A phenylalanine, set between an arginine and a tyrosine on a helix near the C terminus, was the most distinctive residue of the site on this target, a periplasmic protein. A 90-residue helical minibinder was varied against that site. All structures and binding outcomes described here were computed, and none rested on a measured affinity.

Target sequence: MQILFPNESPEYSGRELTLAFPALVDGQRVECMITAEALEDHFGAASPRLEDVVGAFHTHRERIEAATRRLLSETSAQCVMLRSGYVRFYEANWRA

Starting binder sequence: MSKKEKVKRFENIMKERMGEYLSPEQIDRLVKVVERVIEAESEEEKERIIEEVKAELETLRDTLLRHGFSKREIDEGFELIILITRSLVQ

This is the structural model for those sequences.
């Protein structure tokens, strides 16, 4: 499975509290998501407000994409939403 | 991917992610239940054994709590392990 992350601006849904960003999985475009809660818990977002979550995403995009790569790979792209608890499991070994 | 390769993949994921927190015995017990899901021949049997995977995961909760995982982190982590298991047997 080949995974690439285009460097495109993310898209925030205040209703769903999710930030969407693209991936290419074996050349096919997939819309990935990270929850505002995950951005608050692990990536320094001060609140679920647009400016805070987008700022946190830009600051930590490389780490978020690394965790998302593991999620896509390990679930065969059947799960595209990175939740706070998933970050805890994927990043624990990343920091080492 | 062969069944043996899938079991090894699951084992490697668990050791990498949880090896600092879970004993080798705890990981081995979980891997053995997941192996039964991978080896099951029918969807009905796979779903039945997945309930046993959930029960085995619950035996890990106290260990994870002692390592500072919150209830939500544990619940979502178990959900993720089930998603990984289902992806291996699709």
């Amino acid at each position: 499975m080949q995974i690439l992350f285009p460097n495109e601006s993310p898209e925030y849904s205040g209703r769903e509290l999710t930030l969407a960003f693209p991936a290419l999985v074996d050349g096919q475009r997939v819309e990935c998501m990270i929850t505002a809660e995950a951005l608050e818990d692990h990536f320094g977002a001060a609140s679920p407000r647009l400016e805070d979550v987008v700022g946190a995403f830009h600051t930590h995009r490389e780490r978020i994409e690394a965790a998302t790569r593991r999620l896509l790979s390990e679930t065969s792209a059947q799960c595209v939403m990175l939740r706070s608890g998933y970050v805890r499991f994927y990043e624990a070994n990343w920091r080492a | 991917m062969s069944k043996k390769e899938k079991v090894k993949r699951f084992e490697n994921i668990m050791k990498e992610r949880m090896g600092e927190y879970l004993s080798p015995e705890q990981i081995d017990r979980l891997v053995k239940v997941v192996e039964r899901v991978i080896e099951a021949e029918s969807e009905e049997e796979k779903e039945r054994i997945i309930e046993e995977v959930k029960a085995e995961l619950e035996t890990l909760r106290d260990t994870l709590l002692r390592h500072g995982f919150s209830k939500r982190e544990i619940d979502e982590g178990f959900e993720l392990i089930i998603l990984i298991t289902r992806s291996l047997v699709q």

The starting binder engaged the site mainly through helices 1 and 4. On helix 1, Arg17 and Met18 lay against the target's Phe89. On helix 4, Glu76 and Leu80 met the target's Gly85, Tyr86 and Tyr90, while Arg72, Glu73 and Glu79 formed salt bridges nearby. Each trial was made from, and compared with, the best design so far, called the incumbent.

Trial 1 made the substitution L80F in helix 4, and predicted binding was far weaker. The binder's Leu80 had rested against the target's Tyr86 and Tyr90, but the variant could not be placed reliably, so its contacts were unknown. A rigid ring may have been too bulky for a space that suited leucine. The starting design remained the incumbent.

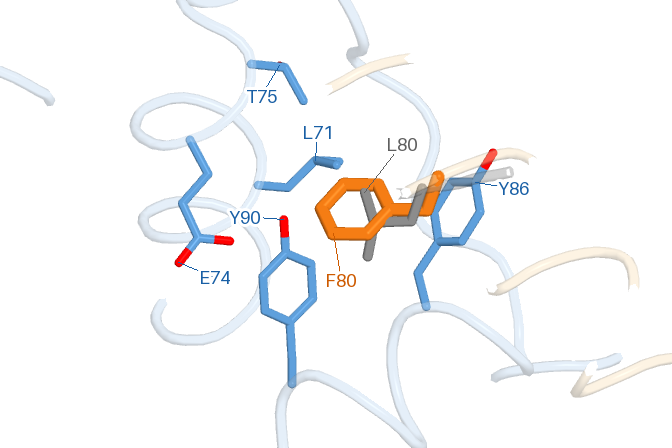
L80F near target Leu71, Thr75, Tyr86 and Tyr90, with the old side chain in gray, the new one in orange and target residues in blue. Each close-up shows one of several predicted models, with close polar atoms joined by dashes; the text counts only contacts that most of the models share.

In trial 2, F69W, in the loop before helix 4, was predicted to boost binding. Phe69 had touched the target's Arg88, whereas Trp69 covered both Arg88 and Phe89, and the binder's Tyr21 gained a contact with target Ala92. The broader indole ring probably buried more of this arginine and aromatic surface. F69W was carried forward.

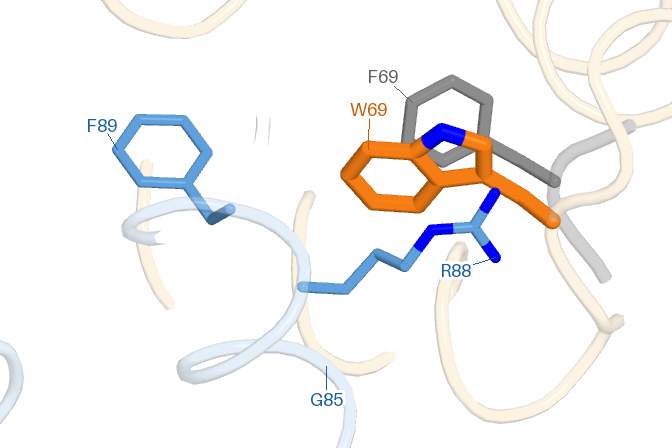
F69W beside target Gly85, Arg88 and Phe89.

Trial 3 combined W69E with E76R, and the variant was predicted to bind far worse. No dependable binding arrangement emerged. In the incumbent, Trp69 covered target Arg88 and Phe89, and Glu76 hydrogen-bonded to the backbone of target Ser84 and Gly85. Losing the ring or reversing the charge near target Arg83 could each have done damage, but their effects were not separated. Neither was kept.

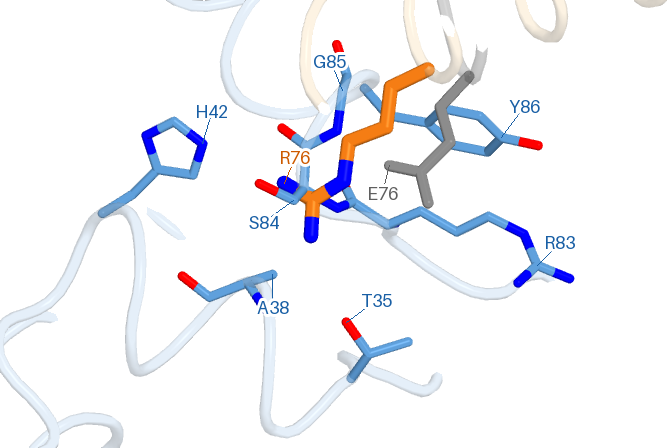
E76R, with the variant overlaid on the earlier design's pose, near target His42, Arg83, Ser84, Gly85 and Tyr86.

With R72F in helix 4, the modelled interaction got weaker in trial 4. The binder's Arg72 had formed a salt bridge with target Glu37, and Phe72 merely leaned on that residue. The bridge between binder Glu79 and target Arg83 also disappeared. A nonpolar ring was probably a poor neighbour for a carboxylate, which favors water or polar partners. Arg72 stayed.

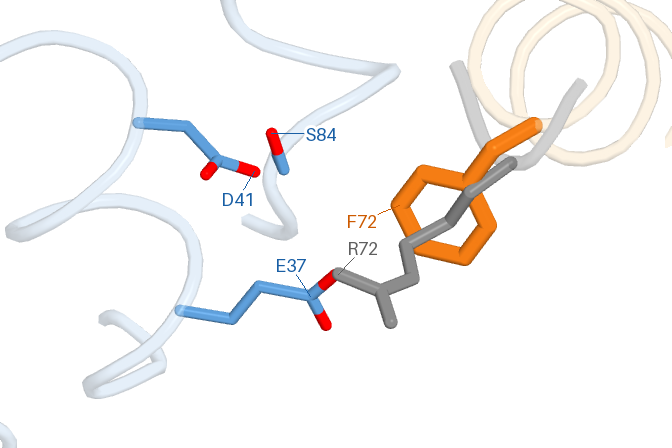
R72F beside target Glu37, Asp41 and Ser84.

Trial 5 tested R72T at the same position and left predicted binding about unchanged. Thr72 only grazed target Glu37, so the salt bridge appeared dispensable. This suggested that the cost of phenylalanine had come from adding the ring more than from removing the charge. The incumbent was retained.

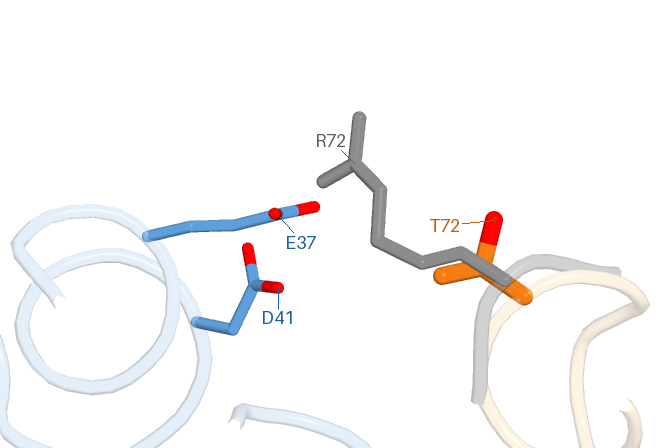
R72T beside target Glu37 and Asp41.

K15R, on helix 1, was predicted to be harmless in trial 6, though it brought no gain. Neither lysine nor arginine made a lasting contact with the target, and the exchange preserved a long, positively charged side chain. It was not adopted.

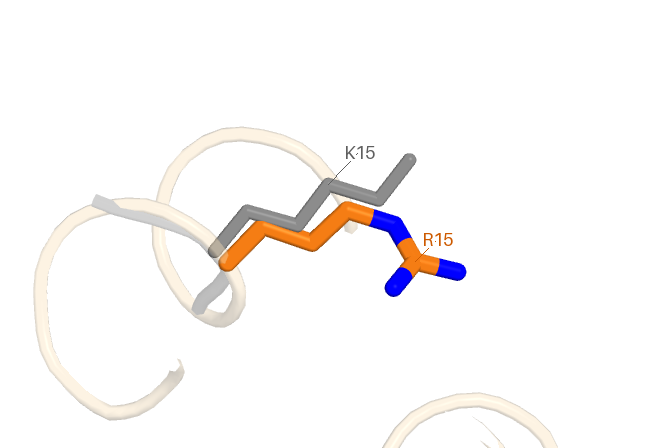
K15R on the binder, with no target residue close enough to be drawn.

Trial 7 placed E76P in helix 4, which was predicted to diminish binding greatly. Pro76 still touched target Gly85 and Tyr86, but it lost glutamate's contact with target Arg83 and the hydrogen bonds to the backbone of Ser84 and Gly85. Proline has no polar side-chain group to replace those bonds, and it may also have strained the helix. Glu76 was retained.

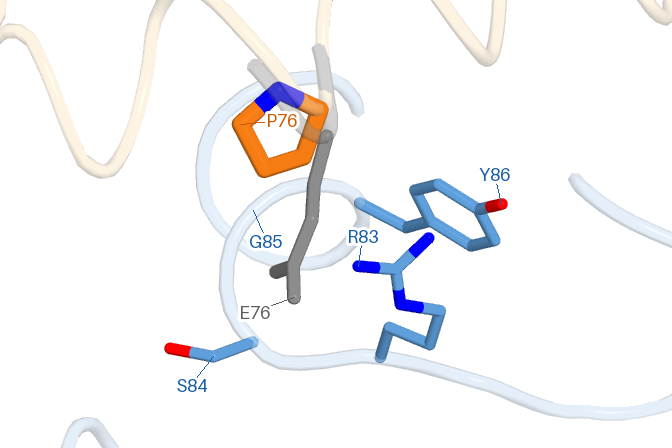
E76P against target Arg83, Ser84, Gly85 and Tyr86.

In trial 8, the helix 4 substitution L83K gave weaker predicted binding. The binder's Leu83 had only brushed target Thr75 and Tyr86, and lysine did the same, so the contacts did not explain the result. One possibility was that a charge was unfavorable in this partly sheltered position. The incumbent stood.

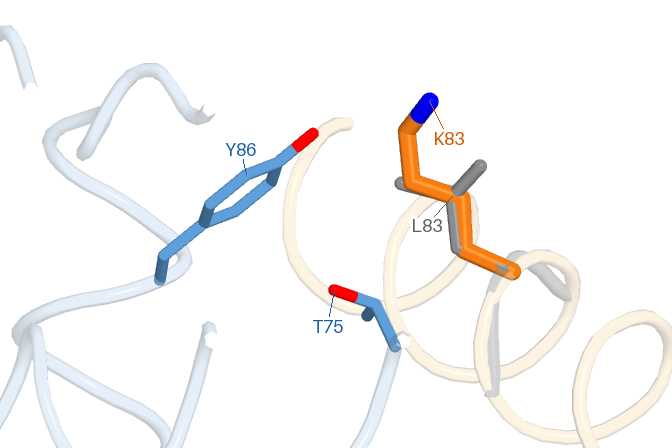
L83K near target Thr75 and Tyr86.

Trial 9 introduced R17N on helix 1, and the variant was predicted to bind better. Arg17 had lain against target Arg70, Phe89 and Tyr90, bringing its positive charge close to that of Arg70. Asn17 kept only the contact with Phe89, and the binder's Met14 now reached that ring too. Relief of charge repulsion, a closer fit around Phe89, or both could account for the gain. R17N joined F69W in the incumbent.

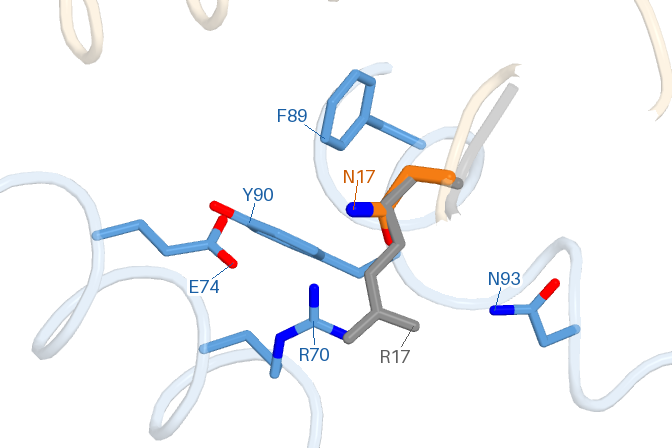
R17N among target Arg70, Glu74, Phe89 and Tyr90.

N17M and E76Q came together in trial 10, and the modelled interaction got much weaker. Met17 extended beyond target Phe89 to Tyr90, while Gln76 preserved the packing and backbone hydrogen bonds of glutamate. The binder's Ile13 and Met14 lost Phe89, and its His67 lost a backbone hydrogen bond to target Arg88, although contacts appeared with target Ala92 and Glu74. Methionine may have displaced helix 1, or the charge at binder position 76 may have mattered; the pair could not distinguish these explanations. Both substitutions were dropped.

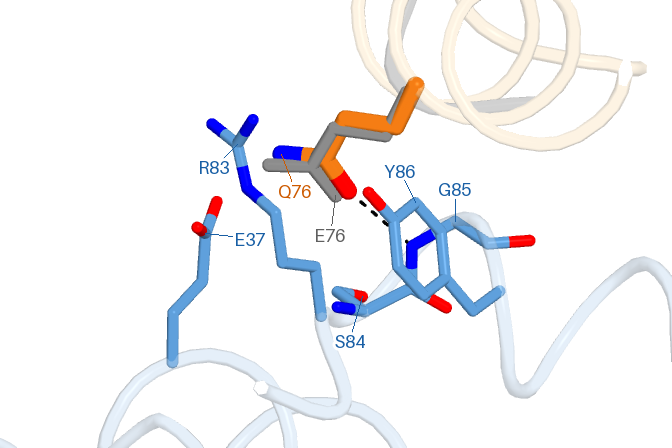
E76Q near target Glu37, Arg83, Ser84, Gly85 and Tyr86.

Trial 11 paired E20P, in the loop after helix 1, with V89A, at the end of helix 4, and predicted binding was stronger. Like the glutamate before it, Pro20 scarcely reached target Ala92 and Asn93, and binder position 89 had no persistent target contact in either form. The contacts thus offered no explanation. Proline might have stiffened the loop, but neither substitution could be credited alone. Both were carried forward.

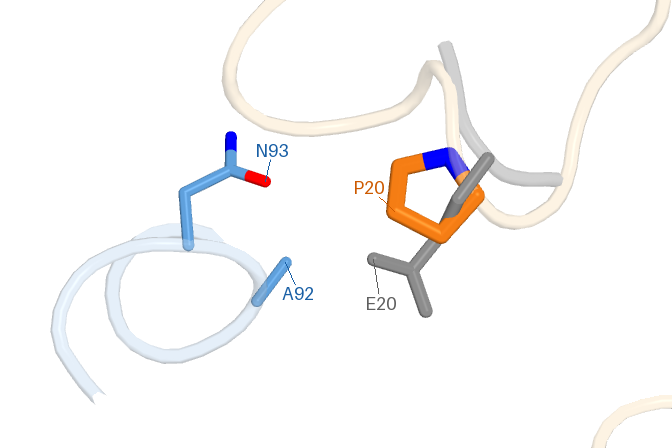
E20P near target Ala92 and Asn93.

In trial 12, E73G in helix 4 made little difference to predicted binding. Glu73 had formed a salt bridge with target Arg88 and a hydrogen bond with His42, and had packed against Ser84 and Gly85. Glycine kept only a faint contact with Gly85. The losses may have been offset by removing a negative charge near target Asp41 and by a new hydrogen bond from binder Asn17 to the backbone of target Phe89. The incumbent kept Glu73.

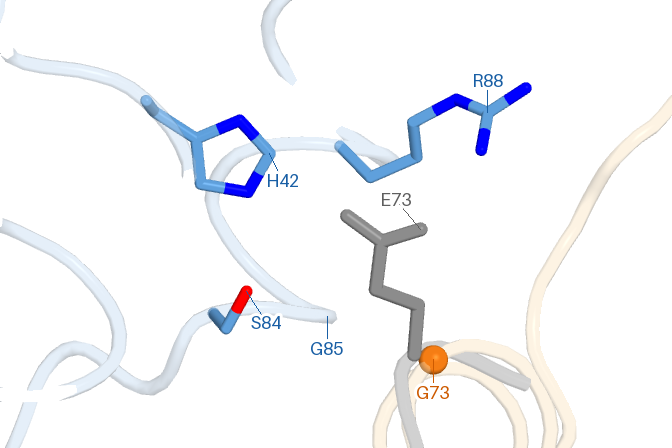
E73G beside target His42, Ser84, Gly85 and Arg88.

The variant in trial 13 carried E79W, also in helix 4, and was predicted to bind about as well as the incumbent. Glu79 had made a salt bridge with target Arg83 and a hydrogen bond with Tyr86, whereas Trp79 simply lay against Arg83. Aromatic rings can interact favorably with arginine, which may have compensated for the lost polar contacts. The substitution was not taken up.

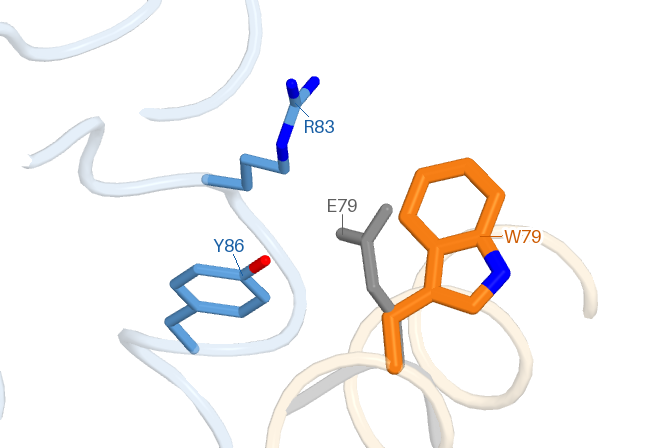
E79W beside target Arg83 and Tyr86.

Trial 14 applied L80F to the updated incumbent, where it was predicted to be very harmful. Leu80 had fitted against target Tyr86, Phe89 and Tyr90, and Phe80 additionally reached Leu71 and Thr75. Despite further new contacts with target Tyr90 and Cys79, the binder's Trp69 lost Phe89 and its His67 lost the backbone hydrogen bond to target Arg88. In keeping with trial 1, the larger ring seemed to be accommodated only at the expense of the surrounding fit. Leu80 stayed.

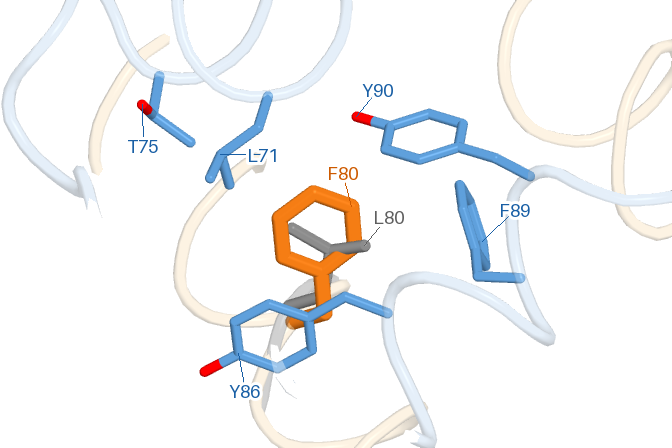
L80F among target Leu71, Thr75, Tyr86, Phe89 and Tyr90.

M14I and N17M, both on helix 1, were together predicted to diminish binding sharply in trial 15. Ile14 lacked the contact that Met14 had made with target Phe89, and Met17 gave up asparagine's hydrogen bond to target Arg70 while adding a contact with Tyr90. Binder Ile13 also left Phe89, and the backbones of binder His67 and Gly68 lost their bonds to target Arg88. The resemblance to trial 10 cast suspicion on Met17, although it was never tested alone. Neither substitution was kept.

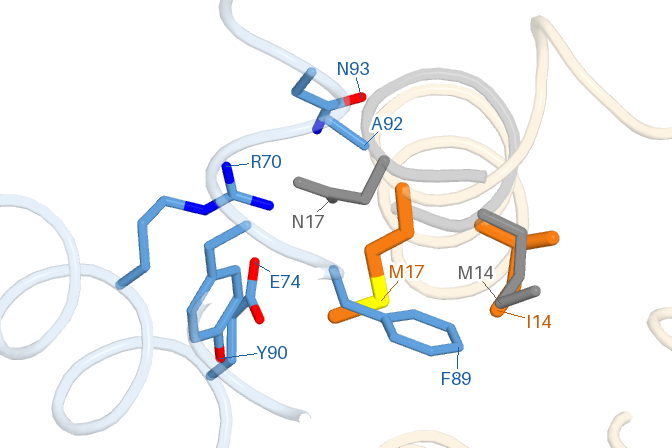
N17M and M14I near target Arg70, Glu74, Phe89 and Tyr90.

Trial 16 combined N17W on helix 1 with G68W in the loop before helix 4, and predicted binding was weaker. Trp17 spread over target Arg70, Phe89 and Tyr90 and hydrogen-bonded to Glu74, while Trp68 kept glycine's backbone bond to target Arg88. However, binder Met14 lost Phe89, and binder Glu16 lost its salt bridge with Arg70. A large residue at position 17 may have pushed its neighbours off the target, though a cost from Trp68 could not be excluded. The incumbent was unchanged.

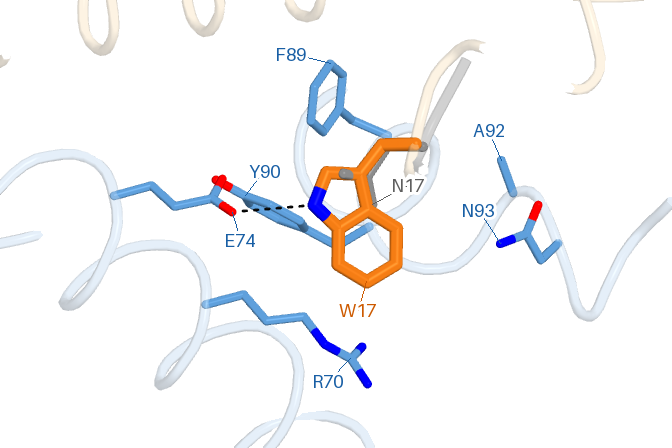
N17W among target Arg70, Glu74, Phe89 and Tyr90.

In trial 17, E76R was made alone, and the modelled interaction got far weaker. Arg76 still lay against target Arg83, Gly85 and Tyr86, but it lost the hydrogen bonds to the backbone of Ser84 and Gly85 and brought a positive charge next to Arg83. These changes apparently outweighed any relief from removing a negative charge near target Glu37. The result also suggested that E76R could have sufficed for the loss in trial 3. Glu76 was retained.

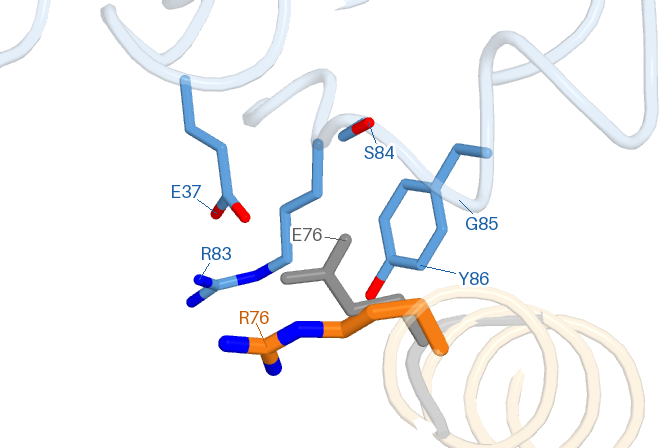
E76R near target Glu37, Arg83, Ser84, Gly85 and Tyr86.

The best design overall was the incumbent from trial 11, which carried R17N, E20P, F69W and V89A. It was predicted to bind far better than the starting design, and its interface was modelled with confidence.

Final binder sequence: MSKKEKVKRFENIMKENMGPYLSPEQIDRLVKVVERVIEAESEEEKERIIEEVKAELETLRDTLLRHGWSKREIDEGFELIILITRSLAQ

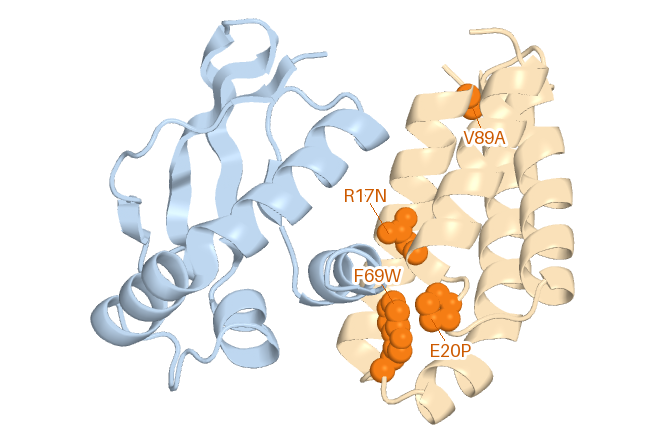
The final complex, with the target in pale blue, the binder in pale orange and the side chains that differ from the start as orange spheres.

Taken together, the predictions favored a binder that surrounded the target's Phe89 with nonpolar side chains, here Ile13, Met14, Met18, Trp69, Leu80, Ile81 and Ile84. They preferred tryptophan at binder position 69, spanning target Arg88 and Phe89 while the adjacent loop backbone hydrogen-bonded to Arg88. At binder position 17 they favored small, neutral asparagine, and at position 80, leucine. Binder position 76 was best served by glutamate, bonded to the backbone of target Ser84 and Gly85.

The salt bridges from binder positions 72, 73 and 79 each appeared replaceable, and Pro20 and Ala89 were supported only as a pair. On the binder, the predictions disfavored phenylalanine at 72 or 80, proline or arginine at 76, lysine at 83 and arginine at 17. Less certainly, they also disfavored other large side chains at 17, whose added contacts came with the loss of neighbouring packing around the target's Phe89.